# Fitting a minibinder to a Haloferax phage repressor

The surface this binder covers, on a phage repressor protein from an unclassified Haloferax, is made of helices and the loops beside them. It mixes greasy leucine, valine and methionine side chains with a tyrosine, small polar groups and charges of both signs.

The target sequence: MTGNDDKILELLAQGRLALSKKAIMVNFELSGIDISYSTVKRRLPMLEDAGLVELVREQGGYYRITDQGISYLNEEFEPPEI

The starting design, an 86-residue minibinder: NNPPAAESARSAAENAAAAEQTLSLLNRSGIDAEDFINRRQGADREGKIRILEDFLAMVRRHDTSIPLTQVVIRQTEDTIARLKAQ

Co-folded model of the target and the binder:
């Protein structure tokens, strides 16, 4: 887990809406959060493999945080090393 | 330190909706969103400011009475101000 992973999870936890990879990246750009698009594209599948997010629509790459992802943010779960 | 979770949730929900509006505005203007993202990320501080100012000019050519468009403008202005203050 990296500090960039926490930023992605925190965004998805707010409202718990499914967001596309592009929408996540535009949010970071407009909010001045310095995370590259290549990082977002690489980390989302890894977060899914760790059970912290789920792919809910393959077209556009829409992801939503899981209950386990919320537990991680609340420091109630320690995921595998990724 | 991070803001309280409840306030962060409301702010981020607004930000997520504004991001979808931004994608819509880019698409309606014929601008590829990935190209826009990559150009800004490859720019130095002054280049980032210029790209965001050009984006605001484009947004202002659309209907600015739409509340989500007003959020996009405000967020972009705030980001420009932060970059200028660095």
């Amino acid at each position: 887990m990296t500090g960039n992973d926490d930023k992605i999870l925190e965004l998805l936890a707010q409202g718990r809406l499914a967001l596309s990879k592009k929408a996540i990246m535009v949010n970071f750009e407009l909010s001045g959060i310095d995370i590259s698009y290549s990082t977002v594209k690489r980390r989302l599948p890894m977060l899914e493999d760790a059970g912290l997010v789920e792919l809910v629509r393959e077209q556009g790459g829409y992801y939503r945080i899981t209950d386990q992802g919320i537990s991680y943010l609340n420091e109630e779960f320690e995921p595998p090393e990724i | 330190n991070n803001p309280p979770a409840a306030e962060s949730a409301r702010s981020a929900a607004e930000n997520a909706a504004a991001a979808e509006q931004t994608l819509s505005l880019l698409n309606r203007s014929g601008i590829d969103a990935e190209d826009f993202i990559n150009r800004r990320q490859g720019a130095d501080r002054e280049g980032k400011i210029r790209i965001l100012e050009d984006f605001l000019a484009m947004v202002r050519r659309h209907d600015t009475s739409i509340p989500l468009t007003q959020v996009v403008i405000r967020q972009t202005e705030d980001t420009i101000a932060r970059l200028k203050a660095q």

Every structure and binding outcome here is a computed prediction rather than a measurement. Each variant makes one edit to the running best, beginning with a design that has no reliably modelled position on the target.

## 1. What does R82Q do in helix 4?

R82Q leaves predicted affinity about where it was. Glutamine removes a positive charge from the binder, but neither version docks convincingly, so there are no contacts to compare. The starting design stays.

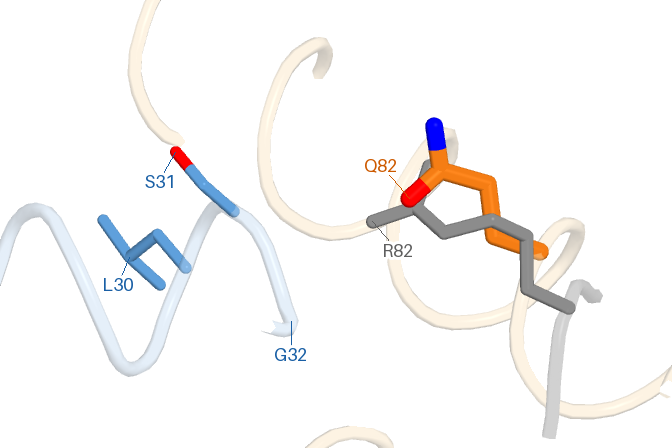
R82Q, with the old side chain in gray, the new one in orange and target residues L30, S31 and G32 in blue. Only one of the repeated predictions is pictured each time, with dashes for its possible hydrogen bonds; the description keeps to bonds found in a majority of the models.

## 2. What comes of reversing a charge with E34K?

The E34K variant is predicted to bind more weakly and is dropped. An acidic side chain in binder helix 2 becomes basic, but with both poses uncertain, no particular interaction can be blamed.

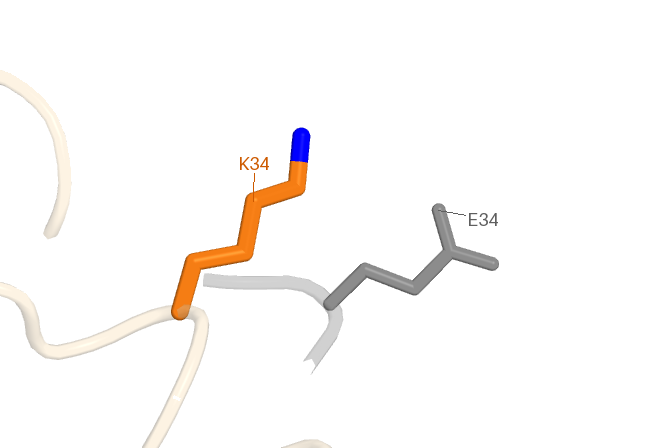
E34K, with the old binder laid onto the new pose and no target residue near enough to draw.

## 3. How does A16S fare in helix 1?

A16S makes little difference to predicted affinity and is not kept. Serine adds only a hydroxyl group, and the binder's placement remains unresolved.

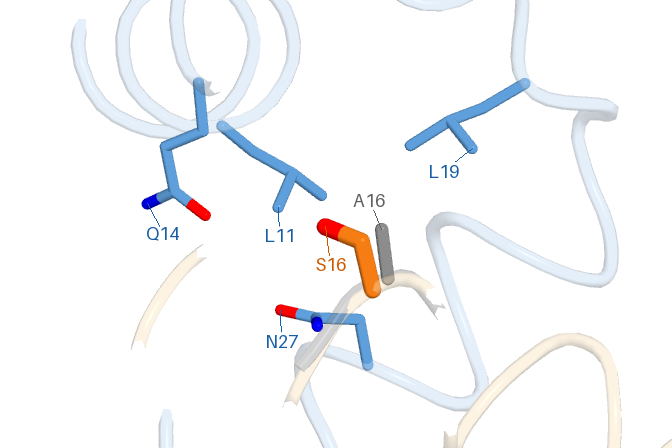
A16S beside target residues L11, Q14, L19 and N27.

## 4. What happens with R40H in helix 2?

With R40H, predicted affinity rises sharply, and this variant becomes the running best. The binder now has a credible pose, with its H40 resting against target E29. Arginine might seem the natural partner for a glutamate, but a compact ring may fit here better than a long, charged chain.

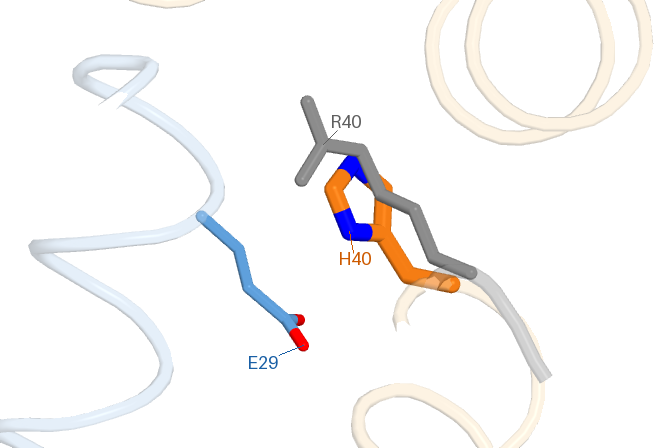
R40H beside target E29.

## 5. What does a longer side chain do in T76R?

T76R lowers predicted affinity, so threonine stays in helix 4. It only grazes target L30, whereas arginine lies against it. New contacts appear elsewhere, but binder T22 and F55 lose their packing with that leucine, and the backbone of binder N15 loses its hydrogen bond to target N27. Arginine may be displacing better partners for a greasy spot.

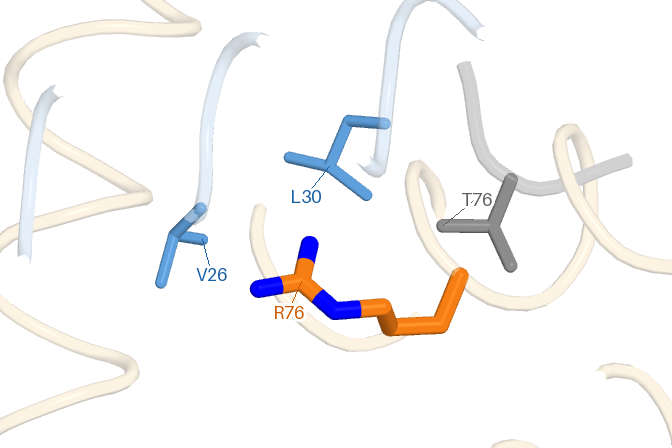
T76R near target V26 and L30.

## 6. What follows when A33G removes a methyl group?

Predicted affinity falls with A33G, and the edit is discarded. The alanine in helix 2 brushes target K22, while glycine makes no lasting contact. Despite gains elsewhere, binder F36 comes off target L30, and binder I37 off target K22 and E29. Glycine's flexibility may unsettle this helix.

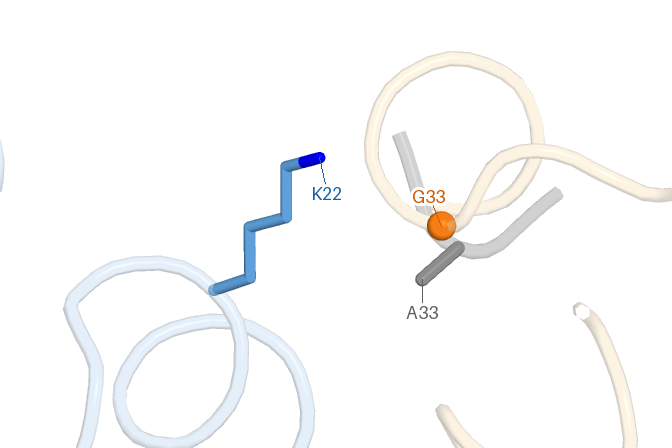
A33G near target K22.

## 7. How does the polar swap L26Q turn out?

L26Q is predicted to make binding much weaker, so leucine remains. Both side chains make only glancing contact with target V26, which leaves the loss unexplained. The leucine may help hold helix 1 against the binder's own core, a job poorly suited to glutamine.

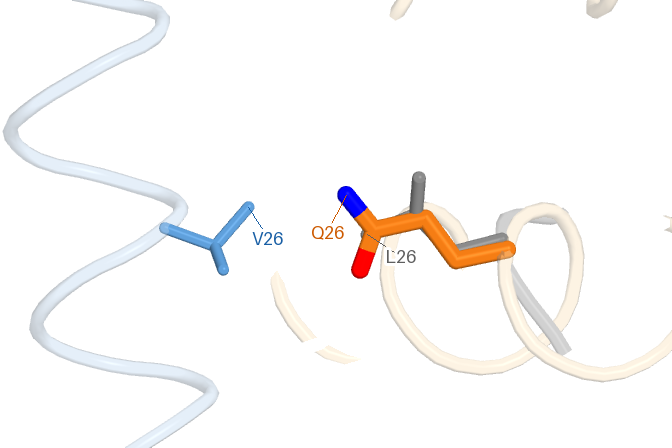
L26Q near target V26.

## 8. What does an aromatic ring do in A16Y?

A16Y brings predicted affinity down and is set aside. Alanine in helix 1 touches target Q14; tyrosine also reaches target G15, L17 and L19 and hydrogen bonds to the L17 backbone. Accommodating the ring against this loop may cost more than the added contacts repay.

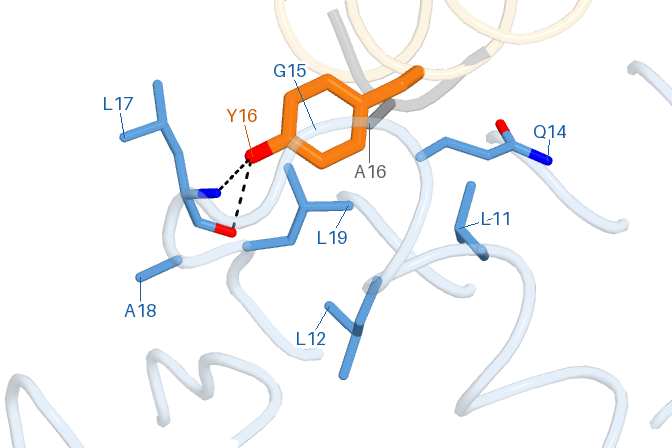
A16Y among target residues including Q14, G15, L17 and L19.

## 9. What changes with Q75M in helix 4?

The Q75M variant is predicted to bind more tightly and takes over as the running best. Glutamine's hydrogen bond to target S31 gives way to methionine packing against target L30, while binder T79 settles onto target S31. A flexible, nonpolar chain plausibly suits the leucine, and the surrendered hydrogen bond may be worth little where water competes for it.

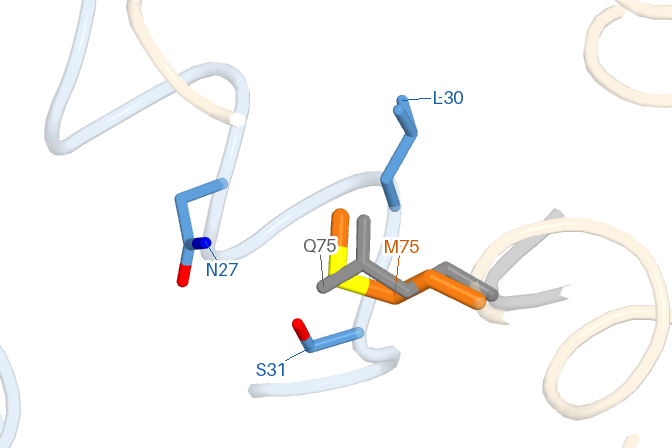
Q75M beside target N27, L30 and S31.

## 10. How does isoleucine compare with threonine in T22I?

Predicted affinity holds roughly steady with T22I, and the running best keeps threonine. Either residue in helix 1 sits against target V26 and L30, perhaps because both branch close to the backbone. Binder N15 gains a hydrogen bond to target Q14, and binder L52 meets target L30, without a clear net benefit.

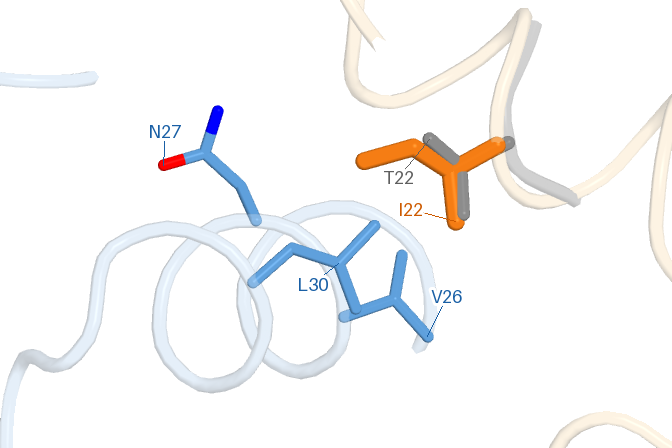
T22I beside target V26, N27 and L30.

## 11. What does glycine do to helix 1 in A19G?

Predicted affinity rises with A19G, which joins R40H/Q75M in the running best. Alanine presses on target A23, whereas glycine lightly skims target A23, V26 and N27. Binder N15 gains a hydrogen bond to target Q14, although binder F36 and M75 ease away from target L30. Removing the methyl may let the helix sit more comfortably; the hydrogen bond alone is a doubtful explanation, since T22I forms it too.

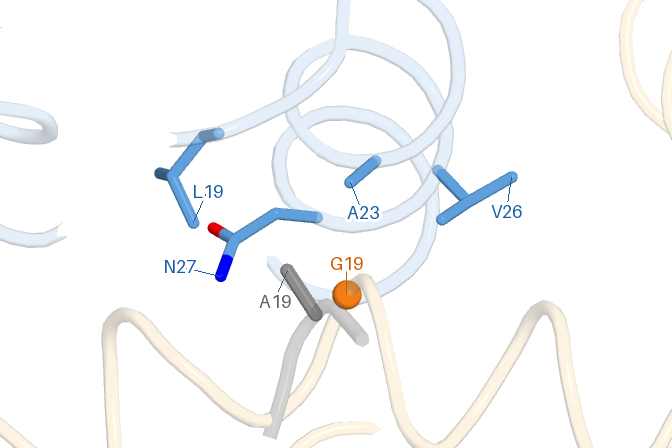
A19G facing target L19, A23, V26 and N27.

## 12. How does A16R fare beside the target loop?

A16R sends predicted affinity steeply down, and alanine stays. Arginine extends beyond target Q14 to L11, G15, L17 and L19, hydrogen bonding to the target's L17 backbone. Binder M75 regains target L30, but binder N15 loses its bond to target Q14. As with tyrosine, bulk here may disturb the seating of helix 1.

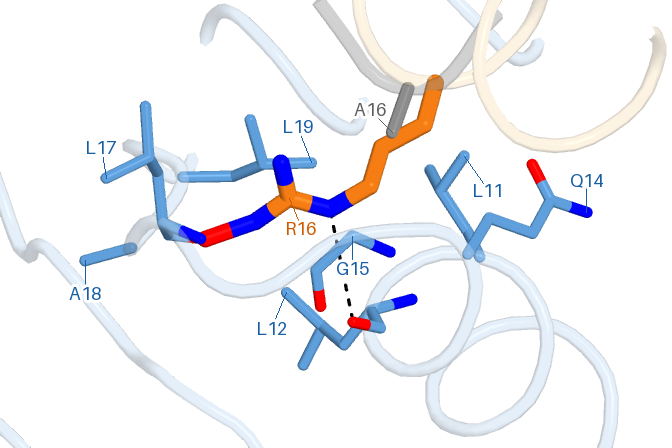
A16R among target residues including L11, Q14, G15, L17 and L19.

## 13. What about A17L, one position along?

The A17L variant is predicted to bind about as well as the running best and is not adopted. Leucine turns a faint touch on target L17 into real packing. The chemistry matches, but the contact may be too peripheral to matter.

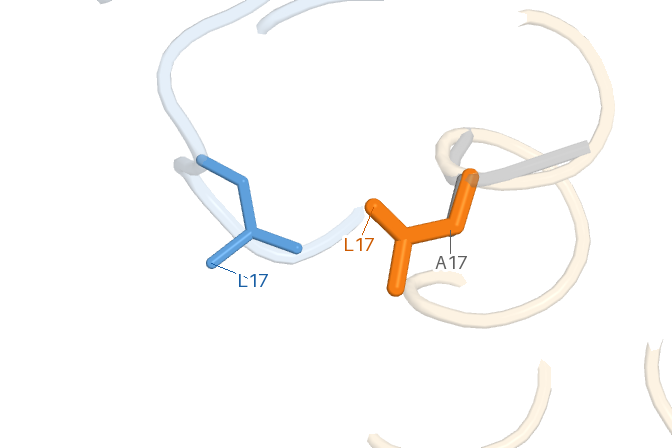
The binder's A17L edit beside target L17.

## 14. What does lysine do in A16K?

With A16K, the binder is predicted to bind far more weakly, so the edit is dropped. Where alanine meets only target Q14, lysine also contacts target L11, L12, G15 and L19 and hydrogen bonds to the target backbone at L12, G15 and L17. Binder N15 again loses its bond to target Q14. Size seems the shared problem at this position, possibly compounded by partly burying a charge.

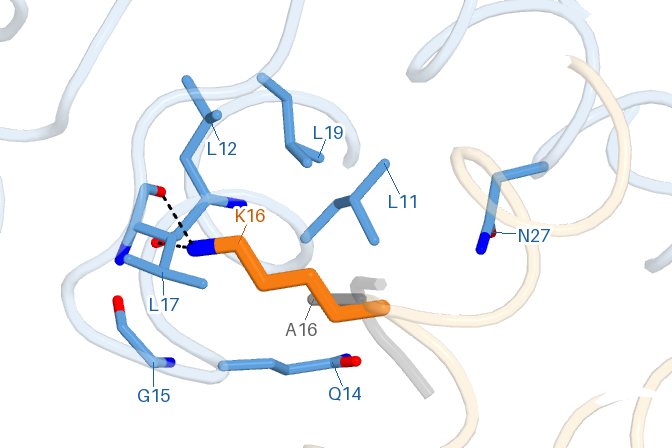
A16K among target residues including L11, L12, Q14, G15 and L17.

## 15. What happens when H40K puts lysine opposite a glutamate?

Predicted affinity falls a long way with H40K, and histidine is retained. Lysine keeps the packing against target E29 and adds a salt bridge and a hydrogen bond to its backbone. However, binder Q41 trades its bond to the target's Y37 backbone for others, binder I37 leaves target K22, and binder T79 leaves target S31. Together with the original arginine, this suggests that a long cation here pulls the wider interface out of place.

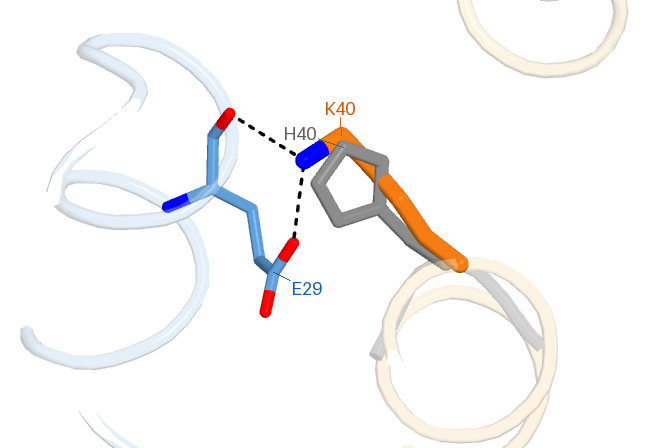
H40K beside target E29.

## 16. How does I37F play out in helix 2?

I37F causes a large drop in predicted affinity and is rejected. Isoleucine nestles among target K22, M25, V26, E29 and Y37; phenylalanine keeps all but E29. New hydrogen bonds form, but those from binder N15 to target Q14 and binder Q41 to the target's Y37 backbone disappear. The broad, flat ring probably fits this patch poorly and shifts its neighbors.

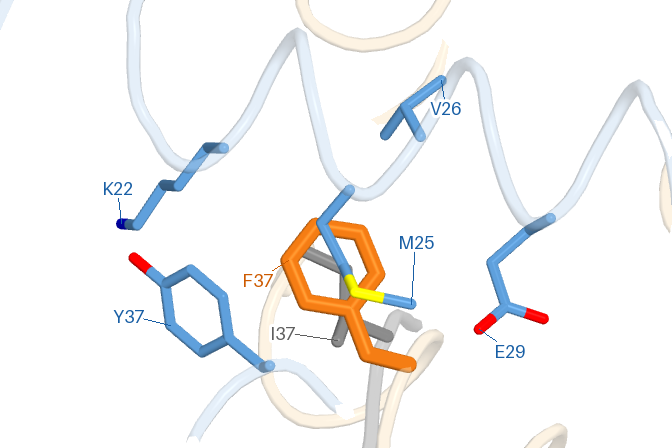
I37F among target K22, M25, V26, E29 and Y37.

## 17. What does an unbranched chain do in T22M?

The T22M variant is predicted to bind much more weakly, leaving the running best unchanged. Methionine covers target V26 and L30 just as threonine does, but binder F55 loses that leucine. Binder N15 also gives up its bonds to target Q14 and N27, with N27 turning to the binder backbone at A16 and G19. Since isoleucine is tolerated, length or shape is a likelier cause than greasiness.

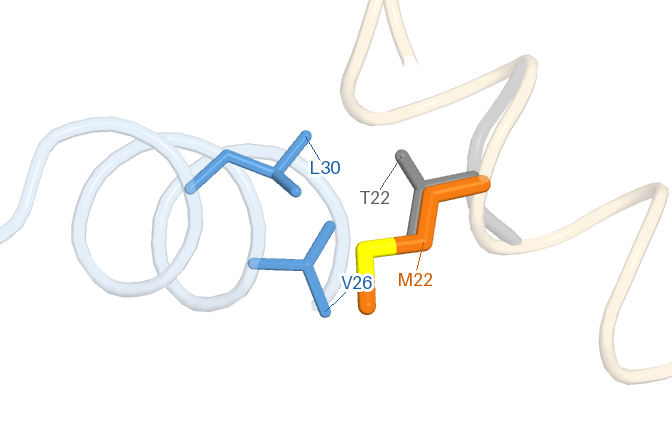
T22M beside target V26 and L30.

## 18. How does a ring compare with methionine in M75F?

M75F cuts predicted affinity heavily, so methionine stays in helix 4. In the running best it lightly touches target N27, L30 and S31. Phenylalanine grazes only L30, and binder T79 loses its packing on target S31. A rigid ring may be unable to bend into the space methionine occupies.

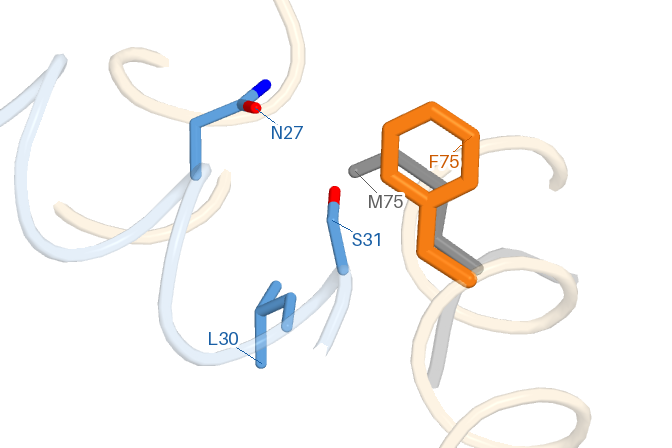
M75F near target N27, L30 and S31.

## What this target wants from a binder

The overall best design is R40H/Q75M/A19G. It has a confidently modelled interface and is predicted to bind far more tightly than the start.

Its sequence: NNPPAAESARSAAENAAAGEQTLSLLNRSGIDAEDFINRHQGADREGKIRILEDFLAMVRRHDTSIPLTQVVIRMTEDTIARLKAQ

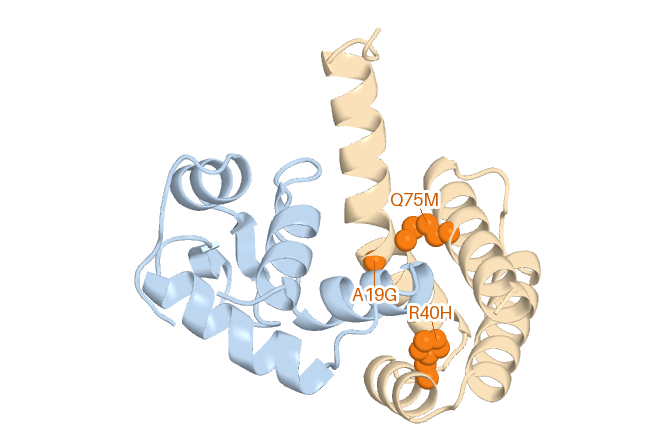
The whole final complex, with the target in pale blue, the binder in pale orange and side chains that differ from the start as orange spheres.

The predictions favor close packing over the target helix that carries K22 through L30. Binder T22, L23 and I37 gather around target V26, and binder T22 and F55 cover target L30. Hydrogen bonds surround this patch: binder N15 to target Q14 and N27, binder E20 to target S20, and binder Q41, T79 and R82 to the target backbone at Y37, L30 and S31, respectively.

On the binder, the favored side chains are histidine at 40, which gives the largest predicted gain, flexible methionine at 75 and glycine at 19. The models also prefer keeping isoleucine at 37, leucine at 26, alanine at 33, threonine at 76, a small residue at 16 and a compact, branched one at 22.

They disfavor bulk at binder position 16, phenylalanine at 37 or 75, methionine at 22, glutamine at 26, glycine at 33 and long positive side chains at 34, 40 or 76. Several of these add contacts while predicted affinity falls, so on this surface the predictions favor side chains that fit the available space over those that simply reach more of the target.